Client: Which surface does this minibinder cover? The target is the bulb-type lectin domain of LECRK4, a G-type lectin S-receptor-like serine/threonine-protein kinase from indica rice.

Target sequence: QNISLGTSLTTQGPNNAWLSPSGDFAFGFRPIDGNSSFYLLAIWFNKISDKTATWYAKTSEQEPQPIQVPSGSILQFTSTGVLSLRDPTNREVWNPGATGAPYASMLDTGNFVIAAAGGSTISWETF

Starting binder, 94 residues: QTLAEKLKELEKMLKKVVDDYIKGLEEEGGYSKEELKKIKEKDEKAAKEVVERAKNVKTPKEAKEVLEEVKKEFGLSERAFNVFQASVDFVLFQ

In silico complex, binder last:
């Protein structure tokens, strides 16, 4: 199912992940094992007890590191078609670089995709 | 990390994924213990075959080709195929 403009996820609310249509995969805030006040932005197997991660956002450095954000962070799919991860001080900590997207989708394949303008091609994907 | 190390990680991840996948099917209900046993044995054999063929995989395209072949040969469900594919992509290419 498509993720509409203007939707968001939060670390603590009922909207902490977007599910694939079957519910087998989730994209959202995954608590870091051993430190429940911090989260990865990740894709995980949602119907497996360990919630095993299959992707997570990383810094853009030469040696990328997992991005870790505290409780109160927000992931926004903005009205301008931008996906933006912000910490509780409203600083952007991750952005895949897609703009003008009409929608995004968490697919049953385990791939999260952001559609290109026009909606028929992929602008960015986790695969 | 060497290819040999990645293949050992893949083997461990696929074993865990198959075990957890079967447990998930059991919790959903609708499968007898005999059906779950047959699915587990089939998926375990498929997982071993994926690891074996991954020795010659260098690109995501080649990985997908192997997975499609194994899916057809072993009769993997679409759900099992998707879980295998995400695991392979994560271990080999991310």
């Amino acid at each position: 199912q498509n993720i509409s403009l203007g939707t968001s996820l939060t670390t603590q609310g009922p909207n902490n992940a977007w599910l694939s249509p079957s519910g087998d995969f989730a994209f959202g805030f995954r608590p870091i094992d051993g430190n429940s006040s911090f989260y990865l932005l990740a894709i995980w197997f949602n119907k497996i007890s360990d919630k095993t991660a299959t992707w997570y956002a990383k810094t853009s450095e030469q040696e990328p590191q997992p991005i870790q954000v505290p409780s109160g962070s927000i992931l926004q799919f903005t009205s301008t078609g931008v996906l933006s991860l912000r910490d509780p001080t409203n600083r952007e900590v991750w952005n895949p670089g897609a703009t003008g997207a009409p929608y995004a989708s968490m697919l049953d394949t385990g791939n999260f995709v952001i559609a290109a303008a026009g909606g028929s091609t992929i602008s960015w994907e986790t695969f | 990390q060497t290819l040999a190390e990645k293949l050992k990680e893949l083997e461990k991840m696929l074993k865990k994924v198959v075990d957890d996948y079967i447990k998930g099917l059991e919790e959903e209900g609708g499968y007898s213990k005999e059906e779950l046993k047959k699915i587990k044995e089939k998926d375990e054999k498929a997982a071993k075959e994926v690891v074996e063929r991954a020795k010659n995989v260098k690109t995501p395209k080649e990985a997908k080709e192997v997975l499609e072949e194994v899916k057809k040969e072993f009769g993997l469900s679409e759900r099992a195929f998707n879980v295998f594919q995400a695991s392979v992509d994560f271990v080999l290419f991310q």

Consultant: It covers a largely hydrophobic patch formed by the target's Phe25, Phe45, Thr54, Trp55 and Tyr56, all on strands. Surrounding loops add Ile48, Phe127 and the acidic Asp24, Asp50 and Asp108. The binder lays helix 4 across this patch, with helix 1 alongside. Every structure and outcome here comes from computation rather than measurement.

Client: On binder helix 4, Val83 rests on target Phe45, and Asp89 on target Phe127. Is a mutant with V83L and D89F worth it?

Consultant: Probably, yes. A large gain in binding is predicted, and this mutant becomes the reference, the design to beat. Leu83 reaches both Phe25 and Phe45 of the target, while Phe89 lies against target Phe127. An aromatic ring likely suits that neighbour better than a carboxylate, though the two substitutions arrive together and neither can claim the credit alone.

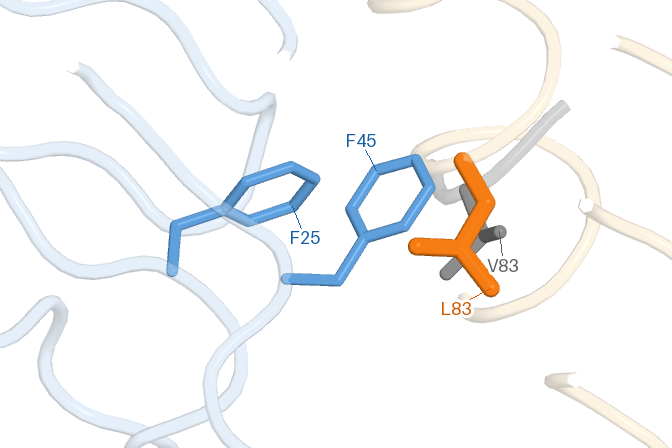
V83L beside target Phe25 and Phe45, with the old side chain gray, the new one orange and target residues blue. Dashes in these pictures mark polar contacts in a single prediction; the discussion ignores those that don't recur across predictions.

Client: Binder Asn82, on helix 4, touches target Asp108 and Thr109 and hydrogen-bonds to the Asp108 backbone. Which way does affinity move with N82H?

Consultant: It is predicted to stay about level, so the reference stands. Histidine keeps those contacts and adds target Phe25. It seems to do much the same job as asparagine.

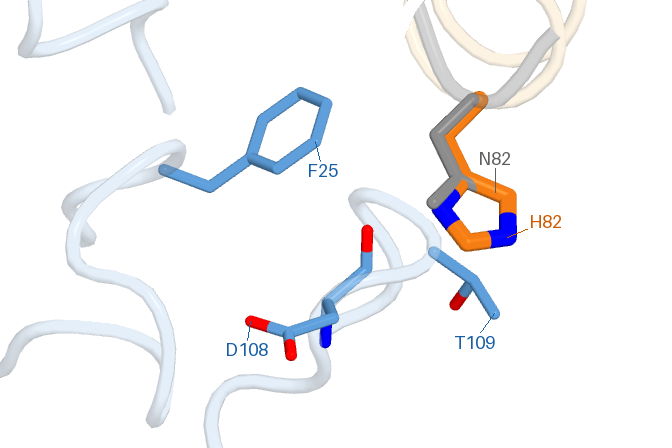
N82H with target Phe25, Asp108 and Thr109.

Client: Ala86, on binder helix 4, sits against target Phe25 and Thr54. Is the binder improved by A86I?

Consultant: It appears not; predicted binding is far worse, and alanine stays. The mutant cannot be placed reliably on the target, so there are no new contacts to describe. The likely problem is that a branched side chain needs more room than this spot offers.

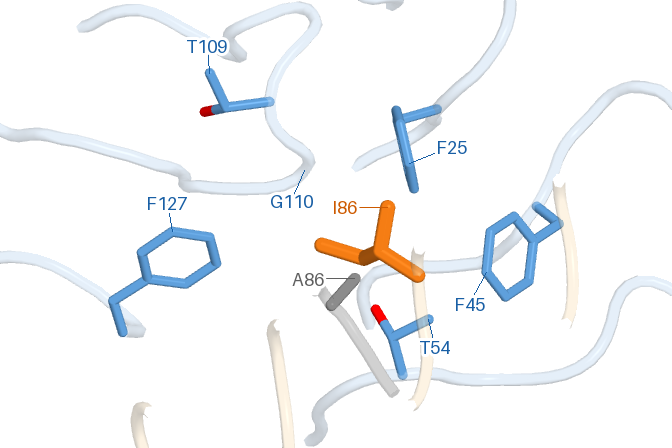
A86I among target Phe25, Phe45, Thr54 and Phe127.

Client: Binder Arg79, on helix 4, forms a salt bridge with target Asp24 but also lies near the positive target Lys47. Is R79N worthwhile?

Consultant: Probably not; binding is predicted to fall, so arginine remains. Asn79 only grazes Asp24, and binder Lys16 stops packing against target Asp50. The salt bridge apparently outweighs any repulsion from Lys47.

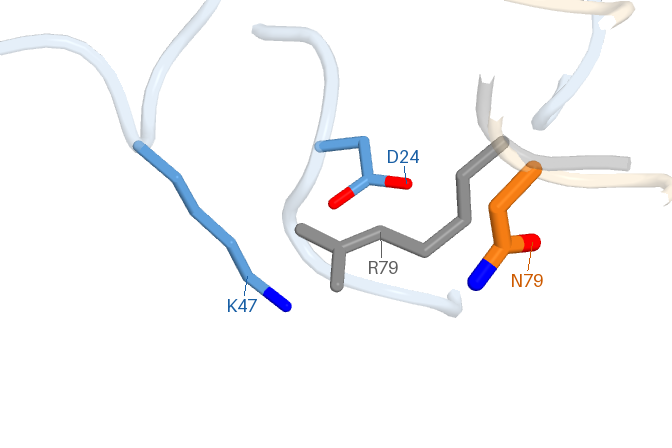
R79N with target Asp24 and Lys47.

Client: Lys42, on binder helix 2, has no lasting contact with the target, while Ala86 meets target Phe25 and Thr54. Where does affinity go with K42L plus A86I?

Consultant: Sharply downward in the prediction, and neither is kept. Again no trustworthy bound arrangement emerges. A86I alone is enough to do this, so the mutant says little about K42L beyond its failure to compensate.

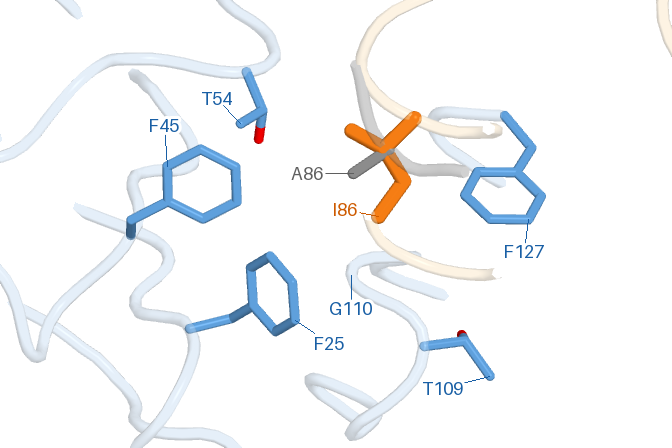
A86I in the double mutant, with target Phe25, Phe45, Thr54 and Phe127.

Client: Binder Phe90, on helix 4, lies across target Thr54, Trp55 and Tyr56. Does F90R improve things?

Consultant: It appears not; computed binding hardly changes, and the reference keeps phenylalanine. Arg90 still touches Thr54 and hydrogen-bonds to the backbone of target Ala53, while binder Gln94 gains a hydrogen bond to Trp55. These polar contacts may offset the lost aromatic packing.

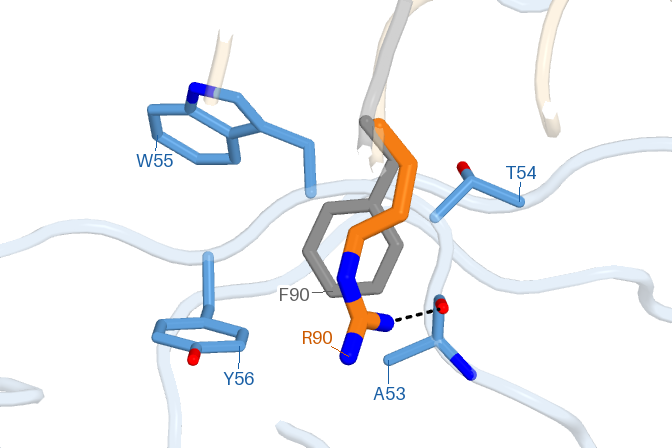
F90R with target Ala53, Thr54, Trp55 and Tyr56.

Client: Lys16, on binder helix 1, touches target Thr52 and forms a salt bridge with target Asp50. Binder Leu83 contacts target Phe25 and Phe45. Is K16H with L83V worth making?

Consultant: Not for binding; little change is expected, so neither carries forward. His16 hydrogen-bonds to Asp50 and Thr52, and Val83 retains only Phe45. Getting away with valine hints that D89F supplies much of the earlier gain, although His16 could be masking a loss.

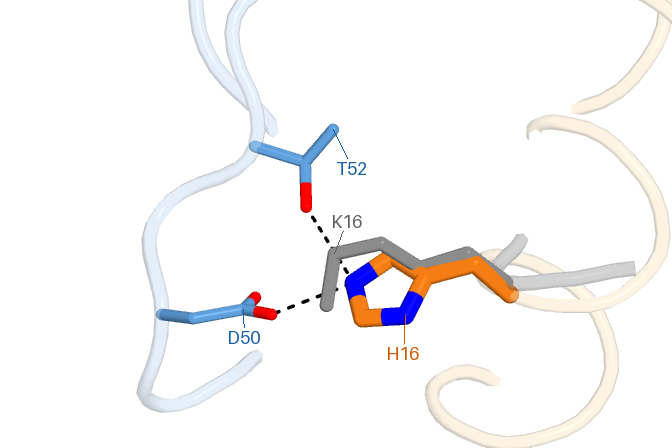
K16H with target Asp50 and Thr52.

Client: Pro60, on binder helix 3, makes no consistent contact with the target. Which direction does affinity take with P60K?

Consultant: Upward, by prediction, and this mutant becomes the reference. Lys60 leans on target Phe127 and hydrogen-bonds to its backbone. The long side chain probably spans a gap that proline cannot, bringing helix 3 into the interface.

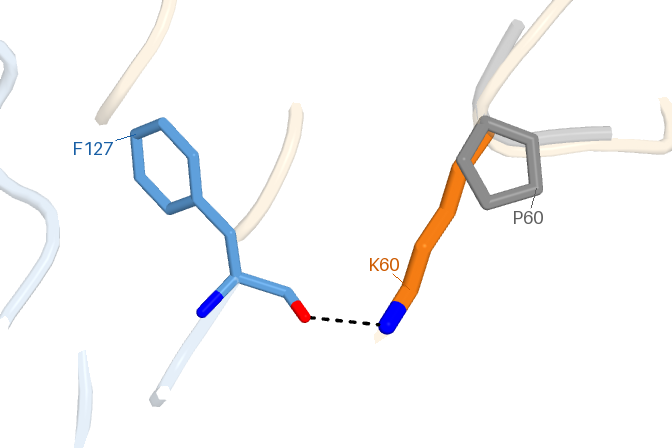
P60K with target Phe127.

Client: Binder Arg79 now packs against target Asp24 as well as pairing with its charge, still near target Lys47. Is the binder better with R79D?

Consultant: It appears not; modelled binding worsens, and the reference holds. The salt bridge gives way to two neighbouring negative charges, Asp79 and Asp24. Since neutral asparagine also does worse, losing the bridge is the likely common cause.

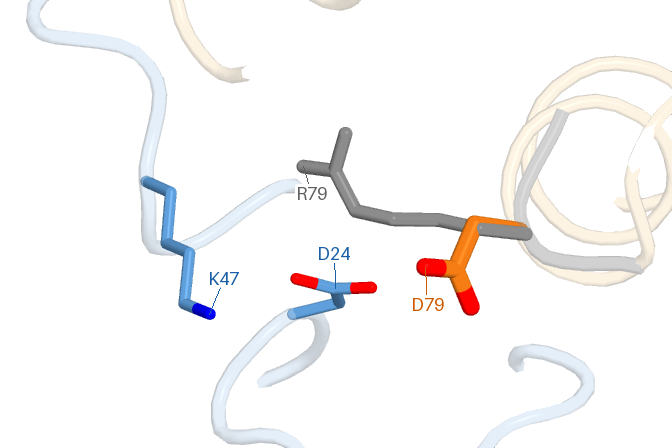
R79D with target Asp24 and Lys47.

Client: Ser87, on binder helix 4, just brushes target Phe45. Would S87M pay off?

Consultant: Not in binding, which is expected to stay much the same, so serine remains. Met87 only skims target Thr52, Ala53 and Thr54, and some helix 1 contacts shift. The longer side chain seems to find no pocket to fill.

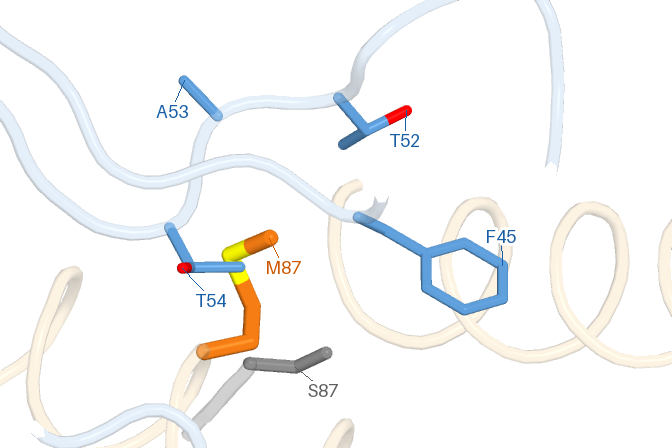
S87M with target Phe45, Thr52, Ala53 and Thr54.

Client: On the same binder helix, Gln85 rests on target Phe127, and Ser87 has its glancing contact with target Phe45. How does affinity move with Q85W and S87Y together?

Consultant: Essentially nowhere, according to the prediction, and neither is adopted. Trp85 stays on Phe127 and Tyr87 meets target Thr52 and Thr54, but binder Lys60 loses its hold on Phe127. The gains and losses may cancel.

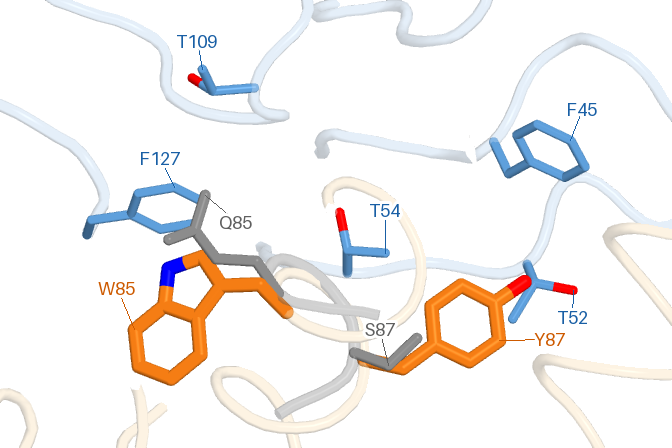
S87Y and Q85W with target Phe45, Thr52, Thr54, Thr109 and Phe127.

Client: Binder Leu83 sits against target Phe25 and Phe45. Is L83M an improvement?

Consultant: It appears so. Predicted binding strengthens, making this the new reference. Met83 keeps Phe45 and trades Phe25 for target Ile48, while binder Asn82 picks up Phe25. A flexible, unbranched side chain may follow this hydrophobic surface more closely.

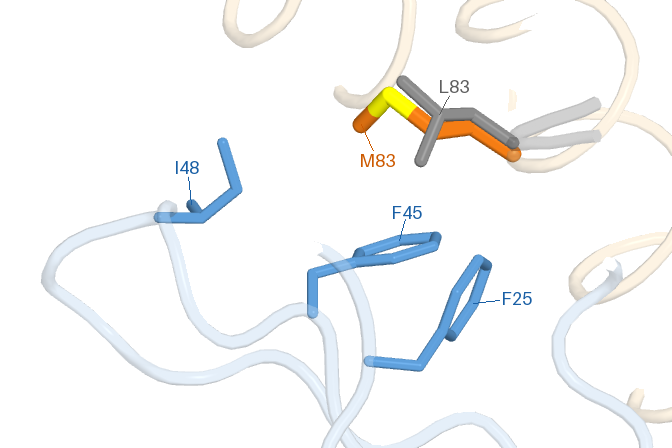
L83M with target Phe25, Phe45 and Ile48.

Client: Binder Lys60 packs against target Phe127 and bonds to its backbone. I'm considering K60A. Worth it?

Consultant: Probably not; weaker binding is predicted, so lysine stays. Ala60 has no stable contact with the target, and binder Gln94 loses its hydrogen bond to target Lys58. This suggests that P60K helps through what lysine adds, beyond simply removing proline.

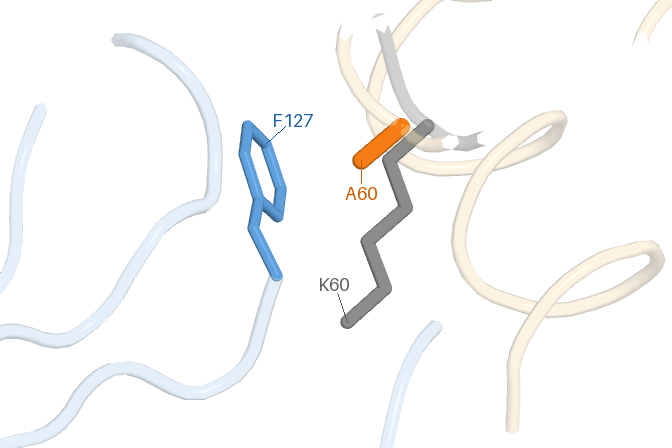
K60A with target Phe127.

Client: Back to binder Ala86, against target Phe25 and Thr54. Which way does A86R send affinity?

Consultant: Steeply downward, as computed, and alanine is retained. Arg86 is modelled touching those two residues plus target Ile43, Trp55, Gly110, Thr126 and Phe127, with hydrogen bonds to the target backbone. Meanwhile binder Met83 loses target Ile48, and binder Lys60 no longer packs against Phe127. As with isoleucine, excess bulk is the likely trouble, perhaps compounded by burying a charge. More contacts need not mean a better fit.

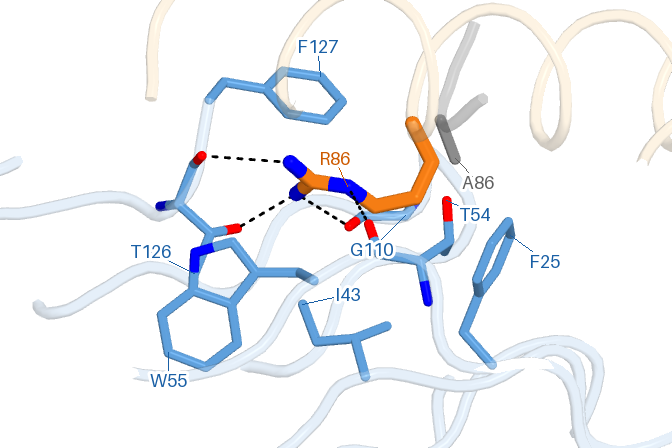
A86R among target Phe25, Ile43, Thr54, Trp55, Gly110, Thr126 and Phe127.

Client: Binder Phe89 lies on target Phe127. Does F89Y make a better binder?

Consultant: Apparently not; predicted binding is about equal, and the reference is unchanged. Tyr89 makes the same contact, so the ring is probably what counts, with the hydroxyl adding little.

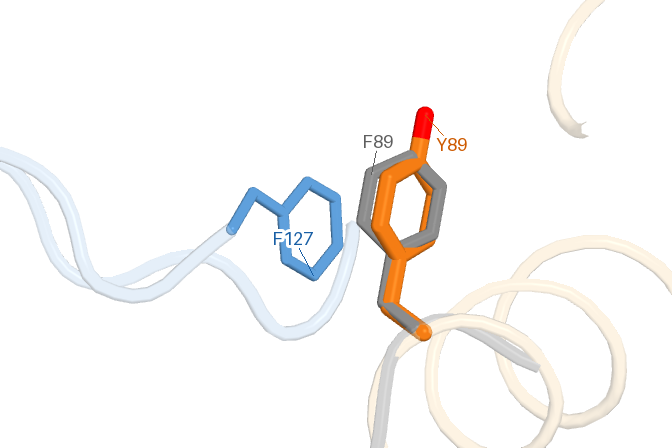
F89Y with target Phe127.

Client: Binder Asn82 now touches target Phe25 and Thr109 and hydrogen-bonds to the backbone of target Asp108. Is N82R worth a try?

Consultant: Probably not; binding is expected to drop, so asparagine stays. Arg82 contacts Phe25 and Asp108 but forms no salt bridge, and it gives up both the backbone bond and Thr109. Histidine preserves those two contacts, which may explain why it is tolerated and arginine is not.

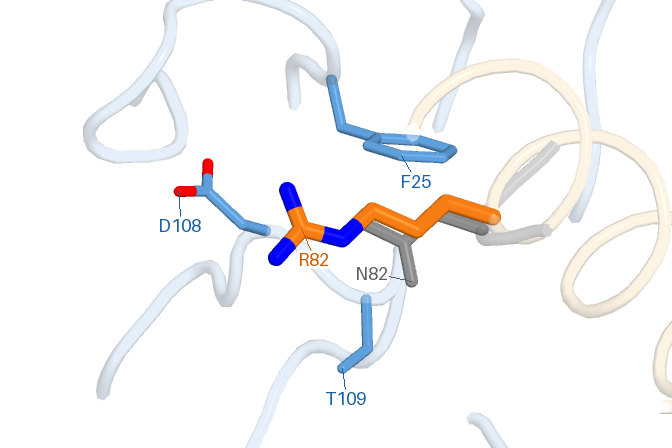
N82R with target Phe25, Asp108 and Thr109.

Client: Gln94, at the binder's tail, hydrogen-bonds through its backbone to target Lys58. Where does affinity head with Q94Y?

Consultant: Downward in the prediction, so glutamine is kept. Tyr94 preserves that bond, packs against target Trp55 and Lys58, and hydrogen-bonds to Trp55 and the backbone of target Tyr56. These local contacts don't explain the decline. Lost packing elsewhere, of binder Lys60 on target Phe127 and binder Met83 on target Ile48, may contribute.

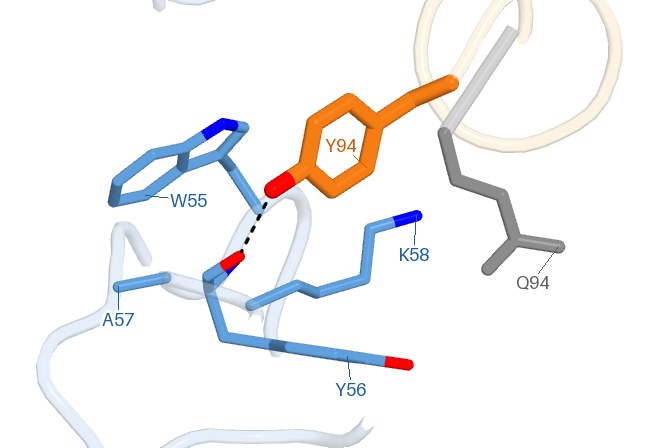
Q94Y with target Trp55, Tyr56, Ala57 and Lys58.

Client: Which design comes out best overall?

Consultant: The one carrying P60K, V83M and D89F relative to the start. It is predicted to bind far better than the starting binder, and its interface is modelled with confidence.

Final sequence: QTLAEKLKELEKMLKKVVDDYIKGLEEEGGYSKEELKKIKEKDEKAAKEVVERAKNVKTKKEAKEVLEEVKKEFGLSERAFNMFQASVFFVLFQ

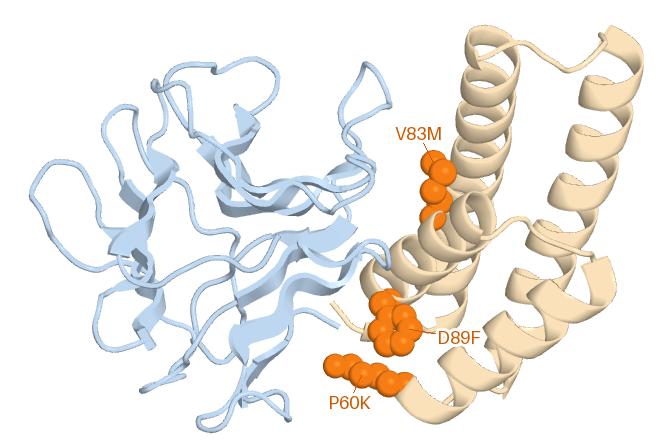
The whole final complex, with the target pale blue, the binder pale orange and the side chains that differ from the start as orange spheres.

Client: So what does this target want from a binder?

Consultant: The predictions favor a close hydrophobic fit along binder helix 4: a small alanine at 86 against target Phe25 and Thr54, methionine at 83 on target Phe45 and Ile48, and probably an aromatic ring at 89, either phenylalanine or tyrosine, on target Phe127.

Around that core, they favor binder Lys60 reaching target Phe127, binder Arg79 pairing with target Asp24, and asparagine or histidine at 82 bonding to the backbone of target Asp108. Binder positions 16, 85, 87 and 90 look more tolerant, though the evidence for 16 and 85 comes only from paired substitutions.

Above all, the predictions argue against bulk at binder position 86. They also disfavor asparagine or aspartate at 79, alanine or proline at 60, arginine at 82 and tyrosine at 94.